# Designing a helical minibinder against a DUF4375 protein

A tyrosine at the end of a short, lysine-rich helix is the landmark of this site on the target, a DUF4375 domain-containing protein from the Bacillus cereus group. Nearby lie a loop and a helical surface bearing aromatic and acidic side chains.

Target sequence: MNLTLKKKYYNPIKPSNFSDTDKEVLKKAIAAMELQETKYYVEESNSYQLVWQDILLGILTKEEATSGLGYFICHYGYNMWNDLSDLFDEVFNMPKPPNQLFDFNRAHRETQEYQDFVKIYTKEKLRIIQKYINDWNQNESNVVEKSLVTS

The binder is a 93-residue minibinder that starts as: SFQIKKEALKLLFEAEREVKDARDNAEKIKEALKKFEEKLKKVAPSADLSELKDLISDIFKILDDPNVDLTPENKKEFMEIVSYVFYKSVFLQ

A model of the two together, with the target as the first chain:
């Protein structure tokens, strides 16, 4: 029953009305996701939301955390994690893959076309978010200390 | 404005609490969701609430099924969908 509701109502968020503040939040959230996947172990506790909130509150301004996309992510939002990458790609008009990527039984990921796409995509993504990755690395001890205190 | 969004979010929290407190009483769940929809329309009159209204109508159809299983988990699942549609309608203009 609820699976039918999910199919009907979990449509992709349409970012046509994103403010400049929402776009900044999106850049910062994507930078945090990159850093979390490479630098931080996230506990399997019922506290994924709290860890995510601590990360975001360390990098968002008060204005960003209290309006639009930032407010929802900070208070509800790890359910939006997968949507954030899709929103980023749409908002910033990211390069699209040359082929469908869901066929994991084929060697399309080793093709030159796919490898060229990954290079272009990664370069453009870093161009957009590198400032926030750099800002994070300069403030790393403060964010880690907040997480240790709240755990 | 941010004040409107804060007031609207309080209405969502109230509805979530009322649905939880309604246990397996489908009529109380319907009352909570209808109250939420009506109050939200007054608080955020410029928001397009048509998708939220359709979702609540579909939930009413589920609640009208005499075989519906209103466990806390099942109620949490449809309230998660309500929250998602609410977010789109109110926070993402």
């Amino acid at each position: 029953m609820n699976l039918t509701l999910k199919k009907k109502y979990y449509n992709p968020i349409k970012p046509s009305n994103f403010s400049d503040t929402d776009k900044e939040v999106l850049k910062k959230a994507i930078a945090a996701m990159e850093l979390q996947e490479t630098k931080y172990y996230v506990e399997e506790s019922n506290s994924y939301q709290l860890v995510w909130q601590d990360i975001l509150l360390g990098i968002l301004t008060k204005e960003e955390a209290t309006s639009g996309l930032g407010y929802f992510i900070c208070h509800y939002g790890y359910n939006m994690w997968n949507d954030l990458s899709d929103l980023f790609d749409e908002v910033f008009n990211m390069p699209k893959p040359p082929n469908q990527l869901f066929d994991f039984n084929r060697a399309h990921r080793e093709t030159q076309e796919y490898q060229d796409f990954v290079k272009i995509y990664t370069k453009e993504k870093l161009r957009i978010i590198q400032k926030y990755i750099n800002d994070w690395n300069q403030n790393e001890s403060n964010v880690v200390e907040k997480s240790l205190v709240t755990s | 404005s941010f004040q409107i969004k804060k007031e609207a979010l309080k209405l969502l929290f109230e509805a979530e609490r009322e649905v939880k407190d309604a246990r397996d009483n489908a009529e109380k769940i319907k009352e909570a969701l209808k109250k939420f929809e009506e109050k939200l329309k007054k608080v955020a009159p410029s928001a397009d609430l048509s998708e939220l209204k359709d979702l609540i109508s579909d939930i009413f159809k589920i609640l009208d099924d005499p075989n519906v299983d209103l466990t806390p988990e099942n109620k949490k699942e449809f309230m998660e969908i309500v929250s998602y549609v609410f977010y789109k309608s109110v926070f993402l203009q």

Nothing here rests on binding measurements: structures and outcomes alike are predicted. Each step applies one or more mutations to the current lead, meaning the best design so far, and is compared with it.

## 1. Ile81 to His

Once Ile81 in binder helix 4 becomes His, the predicted interaction with the target is undermined. Neither version can be placed reliably on the target, so contacts cannot explain the loss. The starting design remains the lead.

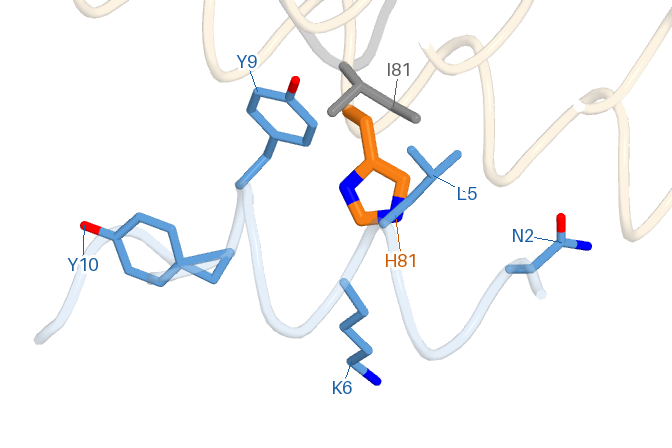
Ile81 to His, with the old side chain in gray, the new one in orange, and target residues including Leu5, Lys6 and Tyr9 in blue. Throughout, dashed lines are the polar contacts of just the one model drawn; the discussion ignores those that don't recur across predictions.

## 2. Phe13 to Ser

With Phe13 to Ser in binder helix 1, predicted binding holds about steady. There is still no dependable pose, so this says little about the value of the ring. Phe13 stays.

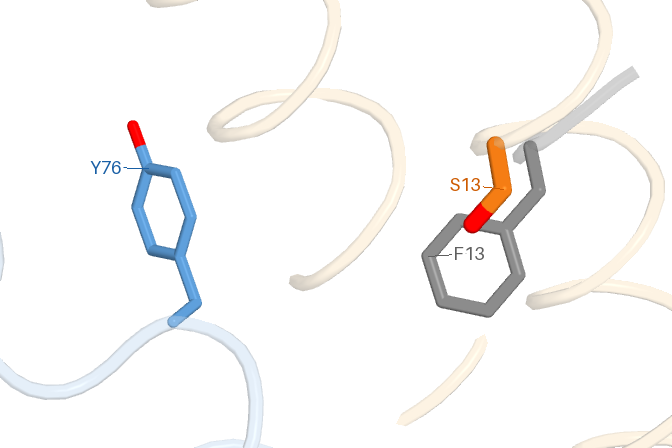
Phe13 to Ser beside target Tyr76.

## 3. Leu92 to Met

The Leu92 to Met substitution, in the binder's C-terminal loop, is roughly neutral for predicted affinity. Exchanging one hydrophobic side chain for another leaves the placement unresolved, and the mutation is dropped.

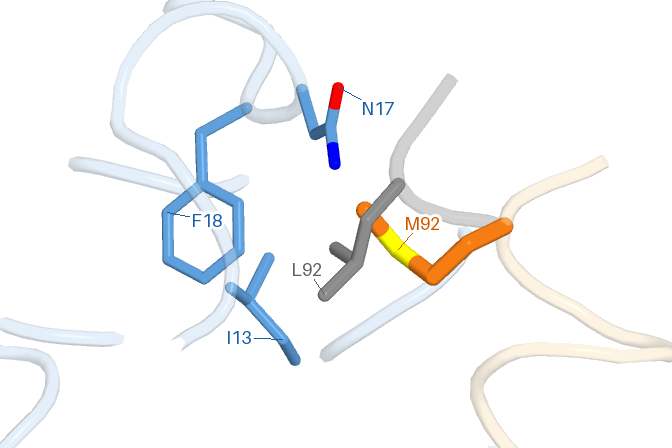
Leu92 to Met with target Ile13, Asn17 and Phe18.

## 4. Tyr87 to Leu

If you change Tyr87 to Leu in helix 4, predicted binding goes up. The binder now takes a well-defined position, with the leucine against target Leu69, Phe72 and Met80. This nonpolar patch probably suits a compact aliphatic group better than a long ring tipped with a hydroxyl. The variant becomes the current lead.

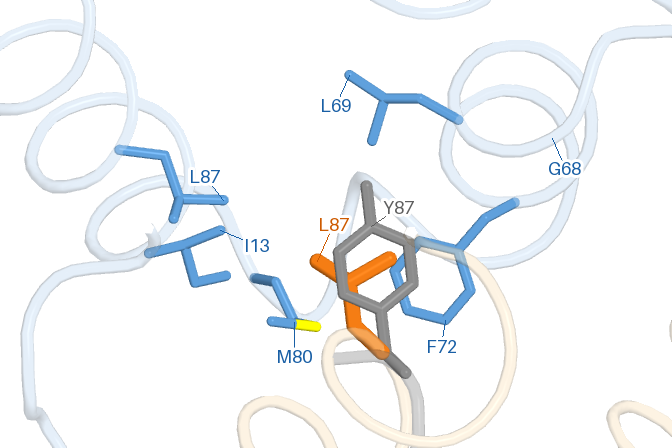
Tyr87 to Leu among target Leu69, Phe72 and Met80.

## 5. Leu55 to Val

Leu55 to Val, in helix 3, is expected to weaken the complex. Leu55 rests against target Tyr9 and hydrogen-bonds to it through the binder backbone, whereas the valine variant has no reliable pose. A shorter, beta-branched side chain may fit the ring less well, and it is less favorable in a helix. Leu55 stays.

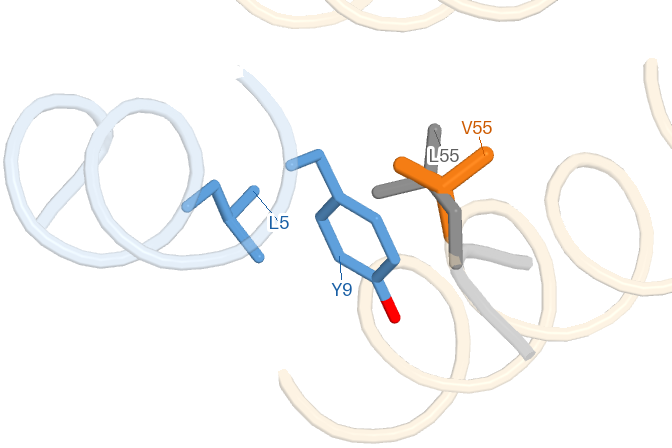
Leu55 to Val near target Leu5 and Tyr9.

## 6. Lys6 to Ala, Leu12 to Met, Ile62 to Asn and Gln93 to Lys

Once these four mutations are made, the modelled interaction is weaker. In the lead, binder Lys6, Leu12 and Ile62 touch target Tyr71, Tyr76 and Leu5 respectively, and the backbone of binder Gln93 hydrogen-bonds to target Asn17. The variant's placement is uncertain, and no single mutation can be blamed. None is kept.

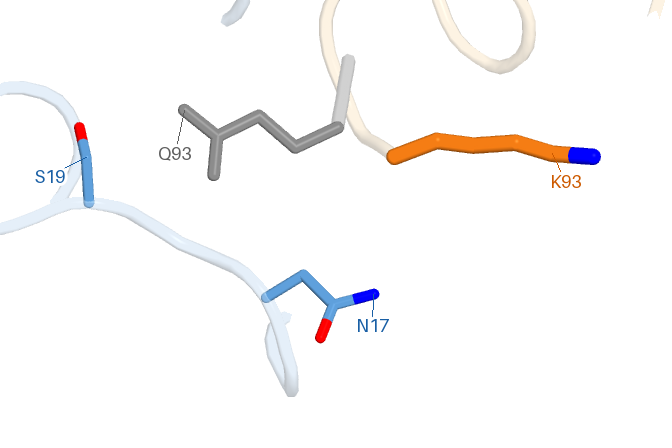
Gln93 to Lys with target Asn17 and Ser19.

## 7. Asp58 to Tyr

With Asp58 to Tyr in helix 3, predicted binding weakens sharply. The aspartate forms a salt bridge with target Lys8, and both hydrogen-bonds to and lies against target Tyr9. Tyrosine replaces that charge with bulk, which plausibly explains why the binder no longer settles into a clear position. Asp58 stays.

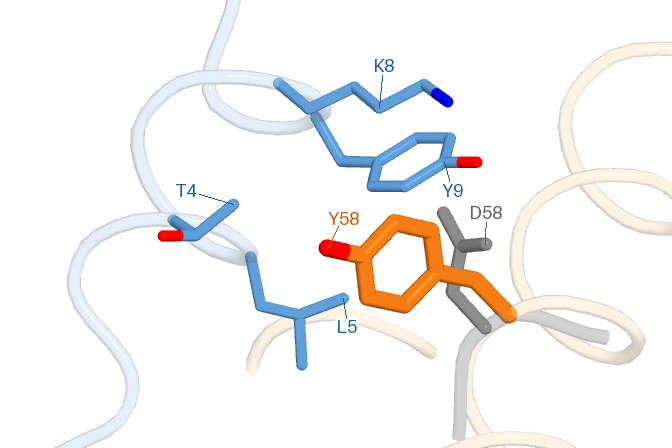
Asp58 to Tyr near target Lys8 and Tyr9.

## 8. Phe2 to Asp, Phe78 to Leu, Glu80 to Asp and Tyr84 to Arg

Together, these substitutions enhance predicted affinity. In helix 4, Tyr84 lies among target Tyr9, Tyr10, Ile13, Met80 and Asp83 and hydrogen-bonds to the backbone of target Asn11. Arg84 instead touches target Pro12 and forms a salt bridge with target Asp83.

Binder position 2 gives up packing against target Thr66 and Tyr71 and only grazes the threonine. Position 78 moves from target Leu5 to Met1, and position 80 loses its faint contacts. Elsewhere, binder Glu77 gains a salt bridge with target Lys6. The new charge pairs may outweigh the lost aromatic packing, but the credit belongs to the set. All four carry forward.

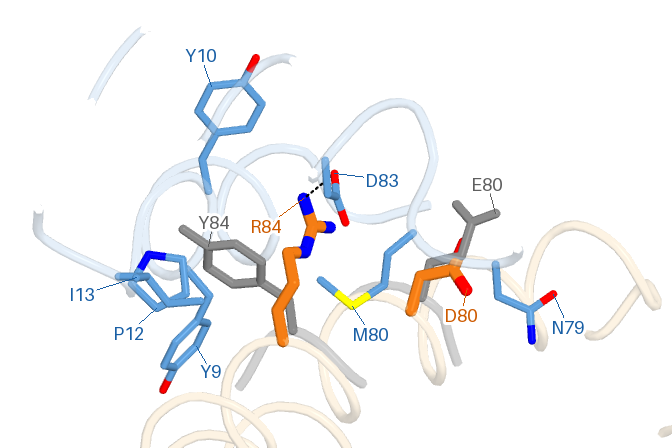
Tyr84 to Arg and Glu80 to Asp with target Tyr10, Pro12, Asn79 and Asp83.

## 9. Asp69 to Asn

If you change Asp69 to Asn, computed binding goes down. Neither side chain in this binder loop makes a lasting contact with the target, so the contacts offer no explanation. The lead is unchanged.

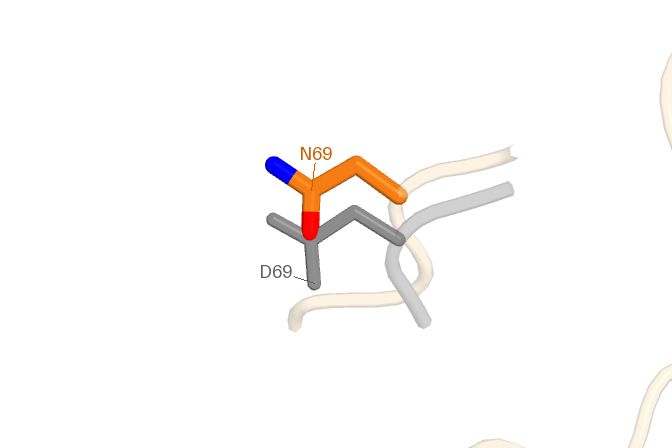
Asp69 to Asn, with no target residue close enough to draw.

## 10. Leu12 to Arg, Glu77 to Lys, Ile81 to Val and Lys88 to Arg

This combination is expected to weaken the complex greatly. In the lead, binder Leu12 meets target Tyr76, and binder Glu77 pairs with target Lys6. Binder Ile81 sits on target Leu5, Lys6 and Tyr9, while binder Lys88 holds the target loop around Pro12. The variant has no trustworthy pose and is discarded. Added positive charge and lost packing are both possible causes.

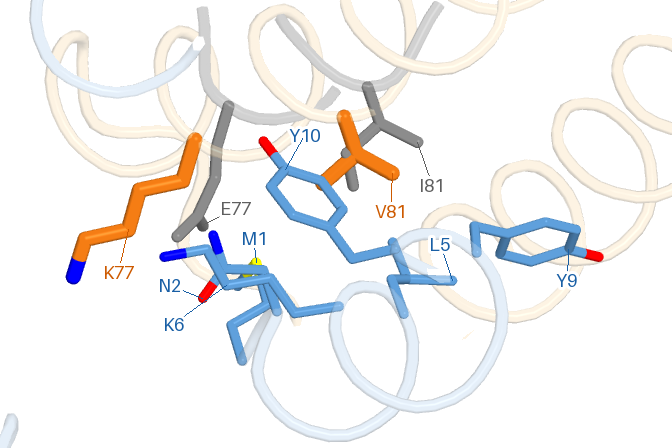
Ile81 to Val and Glu77 to Lys with target Met1, Leu5, Lys6 and Tyr9.

## 11. Asn74 to Lys

Once Asn74 in helix 4 becomes Lys, the predicted interaction is undermined. The lysine packs against target Met1, which the asparagine only brushes, but other contacts along the helix rearrange and binder Glu77 loses its salt bridge with target Lys6. A positive charge may be unwelcome near the target's lysine-rich helix. Asn74 stays.

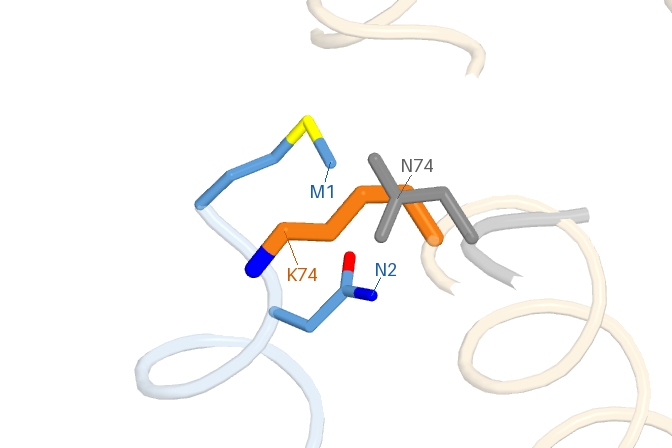
Asn74 to Lys beside target Met1 and Asn2.

## 12. Leu9 to Ser

With Leu9 to Ser in binder helix 1, predicted binding improves greatly. Leucine contacts target Phe72, His75 and Tyr76, while serine sits against target Tyr71 and Phe72. Binder Asp2 now reaches target Ser67 and Gly68 and hydrogen-bonds to the glycine backbone. The smaller side chain may let helix 1 seat better on the aromatic surface. The gain comes despite some lost helix 4 contacts, including the salt bridge from binder Glu77. This variant becomes the current lead.

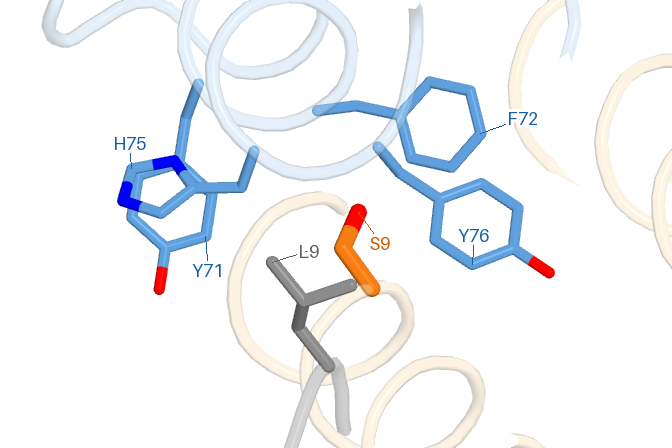
Leu9 to Ser with target Tyr71, Phe72, His75 and Tyr76.

## 13. Ser9 to Val, Asp54 to Asn, Leu55 to Trp and Asp58 to Gln

These substitutions strongly reduce predicted affinity. The binder shifts, putting its Val9 on target Tyr76 and pulling its Asp2 away from target Ser67 and Gly68. All three helix 3 positions let go of target Tyr9: Trp55 moves to target Tyr10, while Asn54 and Gln58 find no stable partner. The salt bridge to target Lys8 goes too. These effects cannot be separated, and the set is dropped.

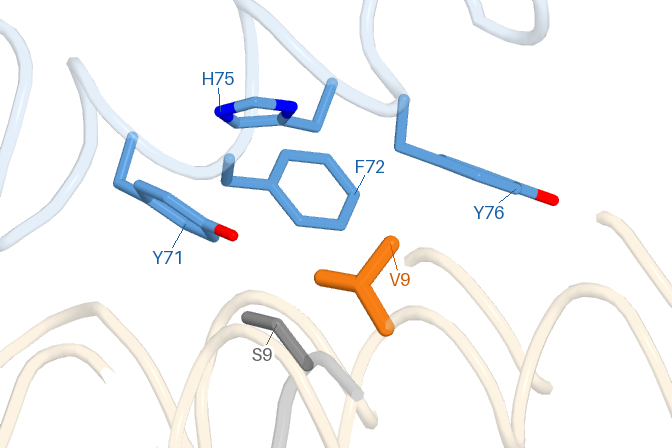
Ser9 to Val with target Tyr71, Phe72, His75 and Tyr76.

## 14. Glu77 to Lys

If you change Glu77 to Lys on its own, predicted binding goes down steeply. In the current lead, this helix 4 glutamate only skims target Met1 and Asn2. Lysine rests on that asparagine, and binder Ile81 loses contact with target Lys6. Such small contact changes hardly account for the drop, so repulsion from the target's nearby lysines is a likelier reason. Glu77 stays.

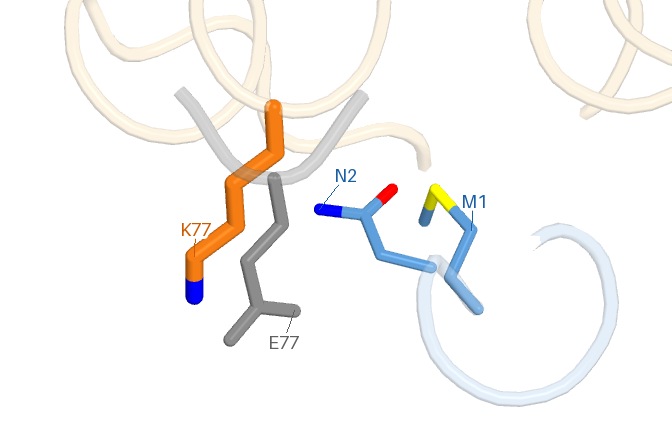
Glu77 to Lys beside target Met1 and Asn2.

## 15. Leu55 to Tyr

Leu55 to Tyr is expected to weaken the complex severely. The leucine's contact with target Tyr9 gives way to an undefined placement. Since the smaller valine also loses ground, this helix 3 position seems to depend on leucine's particular size and shape. The lead is unchanged.

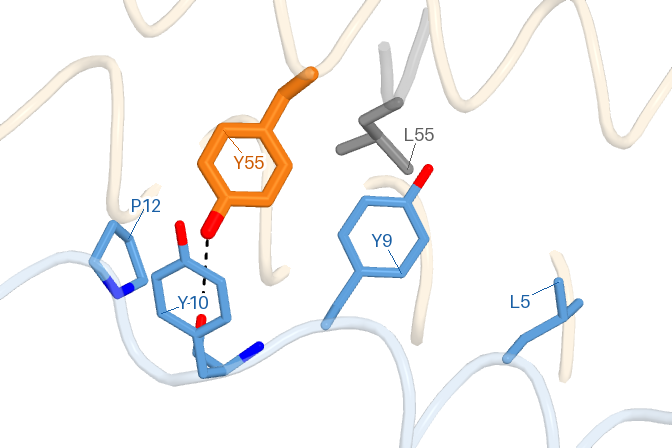
Leu55 to Tyr with target Leu5, Tyr9, Tyr10 and Pro12.

## 16. Arg84 to Asn

Once Arg84 becomes Asn, the modelled interaction is much weaker. In the current lead, the arginine forms salt bridges with target Asp83 and Asp86, hydrogen-bonds to the backbone of target Asn11, and lies along target Tyr10 and Ile13. Asparagine manages only contact with target Tyr10 and a hydrogen bond to target Asp83. It probably lacks the reach and charge to link the loop and the acidic helix. Arg84 stays.

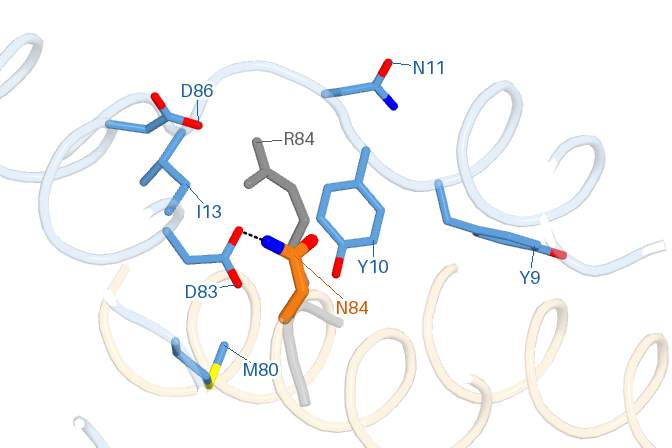
Arg84 to Asn with target Tyr10, Asn11, Asp83 and Asp86.

## 17. Asp58 to Phe

With Asp58 to Phe, predicted binding weakens greatly. The ring finds target Thr4 and Leu5, but the salt bridge to target Lys8 and the hydrogen bond to target Tyr9 disappear, and binder Ile62 comes off target Leu5. As with tyrosine, an aromatic group appears to be a poor substitute for the carboxylate. Asp58 stays.

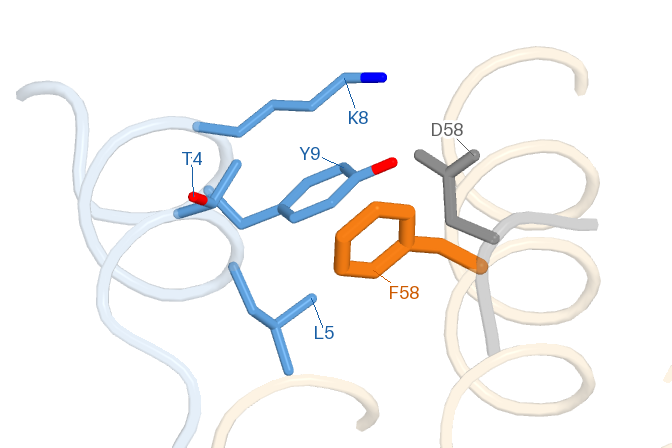
Asp58 to Phe with target Thr4, Leu5, Lys8 and Tyr9.

## 18. Glu16 to Pro, Asn74 to Asp, Arg84 to Phe and Val85 to Ser

This set of substitutions sharply reduces predicted affinity. In the lead, binder Glu16 hydrogen-bonds to target Tyr76, Asn74 grazes the target's N-terminus, Arg84 pairs with the target's aspartates, and Val85 touches target Tyr9. The variant cannot be placed with confidence and is not kept. A proline in helix 1 and the loss of the arginine's charge are both plausible causes, though neither is isolated here.

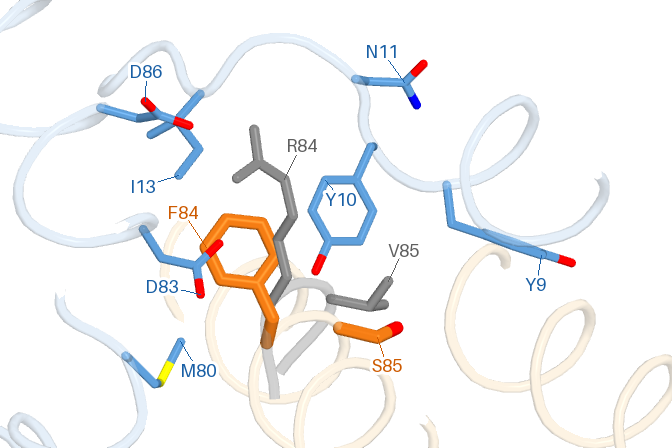
Arg84 to Phe and Val85 to Ser, laid onto the earlier design's pose, with target Tyr9, Tyr10, Asp83 and Asp86.

## The resulting design

The best design overall comes from step 12. It carries Phe2 to Asp, Leu9 to Ser, Phe78 to Leu, Glu80 to Asp, Tyr84 to Arg and Tyr87 to Leu. It is predicted to bind far better than the start, with a confidently modelled interface.

Final sequence: SDQIKKEASKLLFEAEREVKDARDNAEKIKEALKKFEEKLKKVAPSADLSELKDLISDIFKILDDPNVDLTPENKKELMDIVSRVFLKSVFLQ

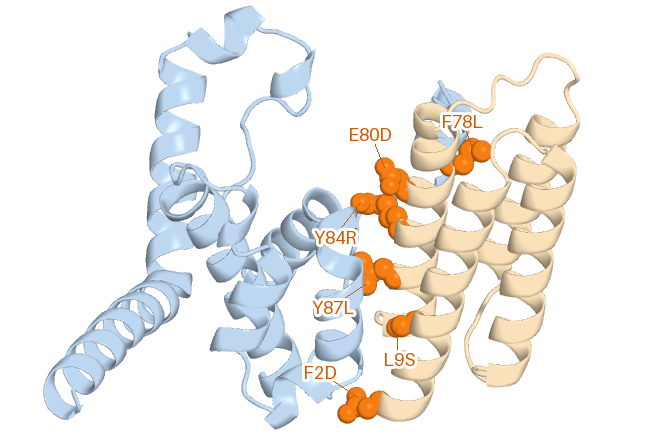
The whole final complex, with the target in pale blue, the binder in pale orange, and side chains that differ from the start as orange spheres.

## What this target wants from a binder

The predictions favor a binder that surrounds target Tyr9 with aliphatic side chains, here Leu55, Ile81 and Val85, and matches the charges on either side. That means a carboxylate at binder position 58 for target Lys8 and Tyr9, and a long, positive arginine at 84 for target Asp83 and Asp86.

Around target Phe72, they favor modest size: serine at binder position 9 and leucine at 87. Binder Leu12, Phe13, Glu16, Phe86 and Phe91 also cover this aromatic surface, and binder Leu92 lies against the target loop, although no step isolates their contributions in a well-placed complex.

The predictions disfavor lysine at binder positions 74 and 77 near the target's basic N-terminal helix, aromatic rings at 55 or 58, and shortening Leu55 to Val or Arg84 to Asn.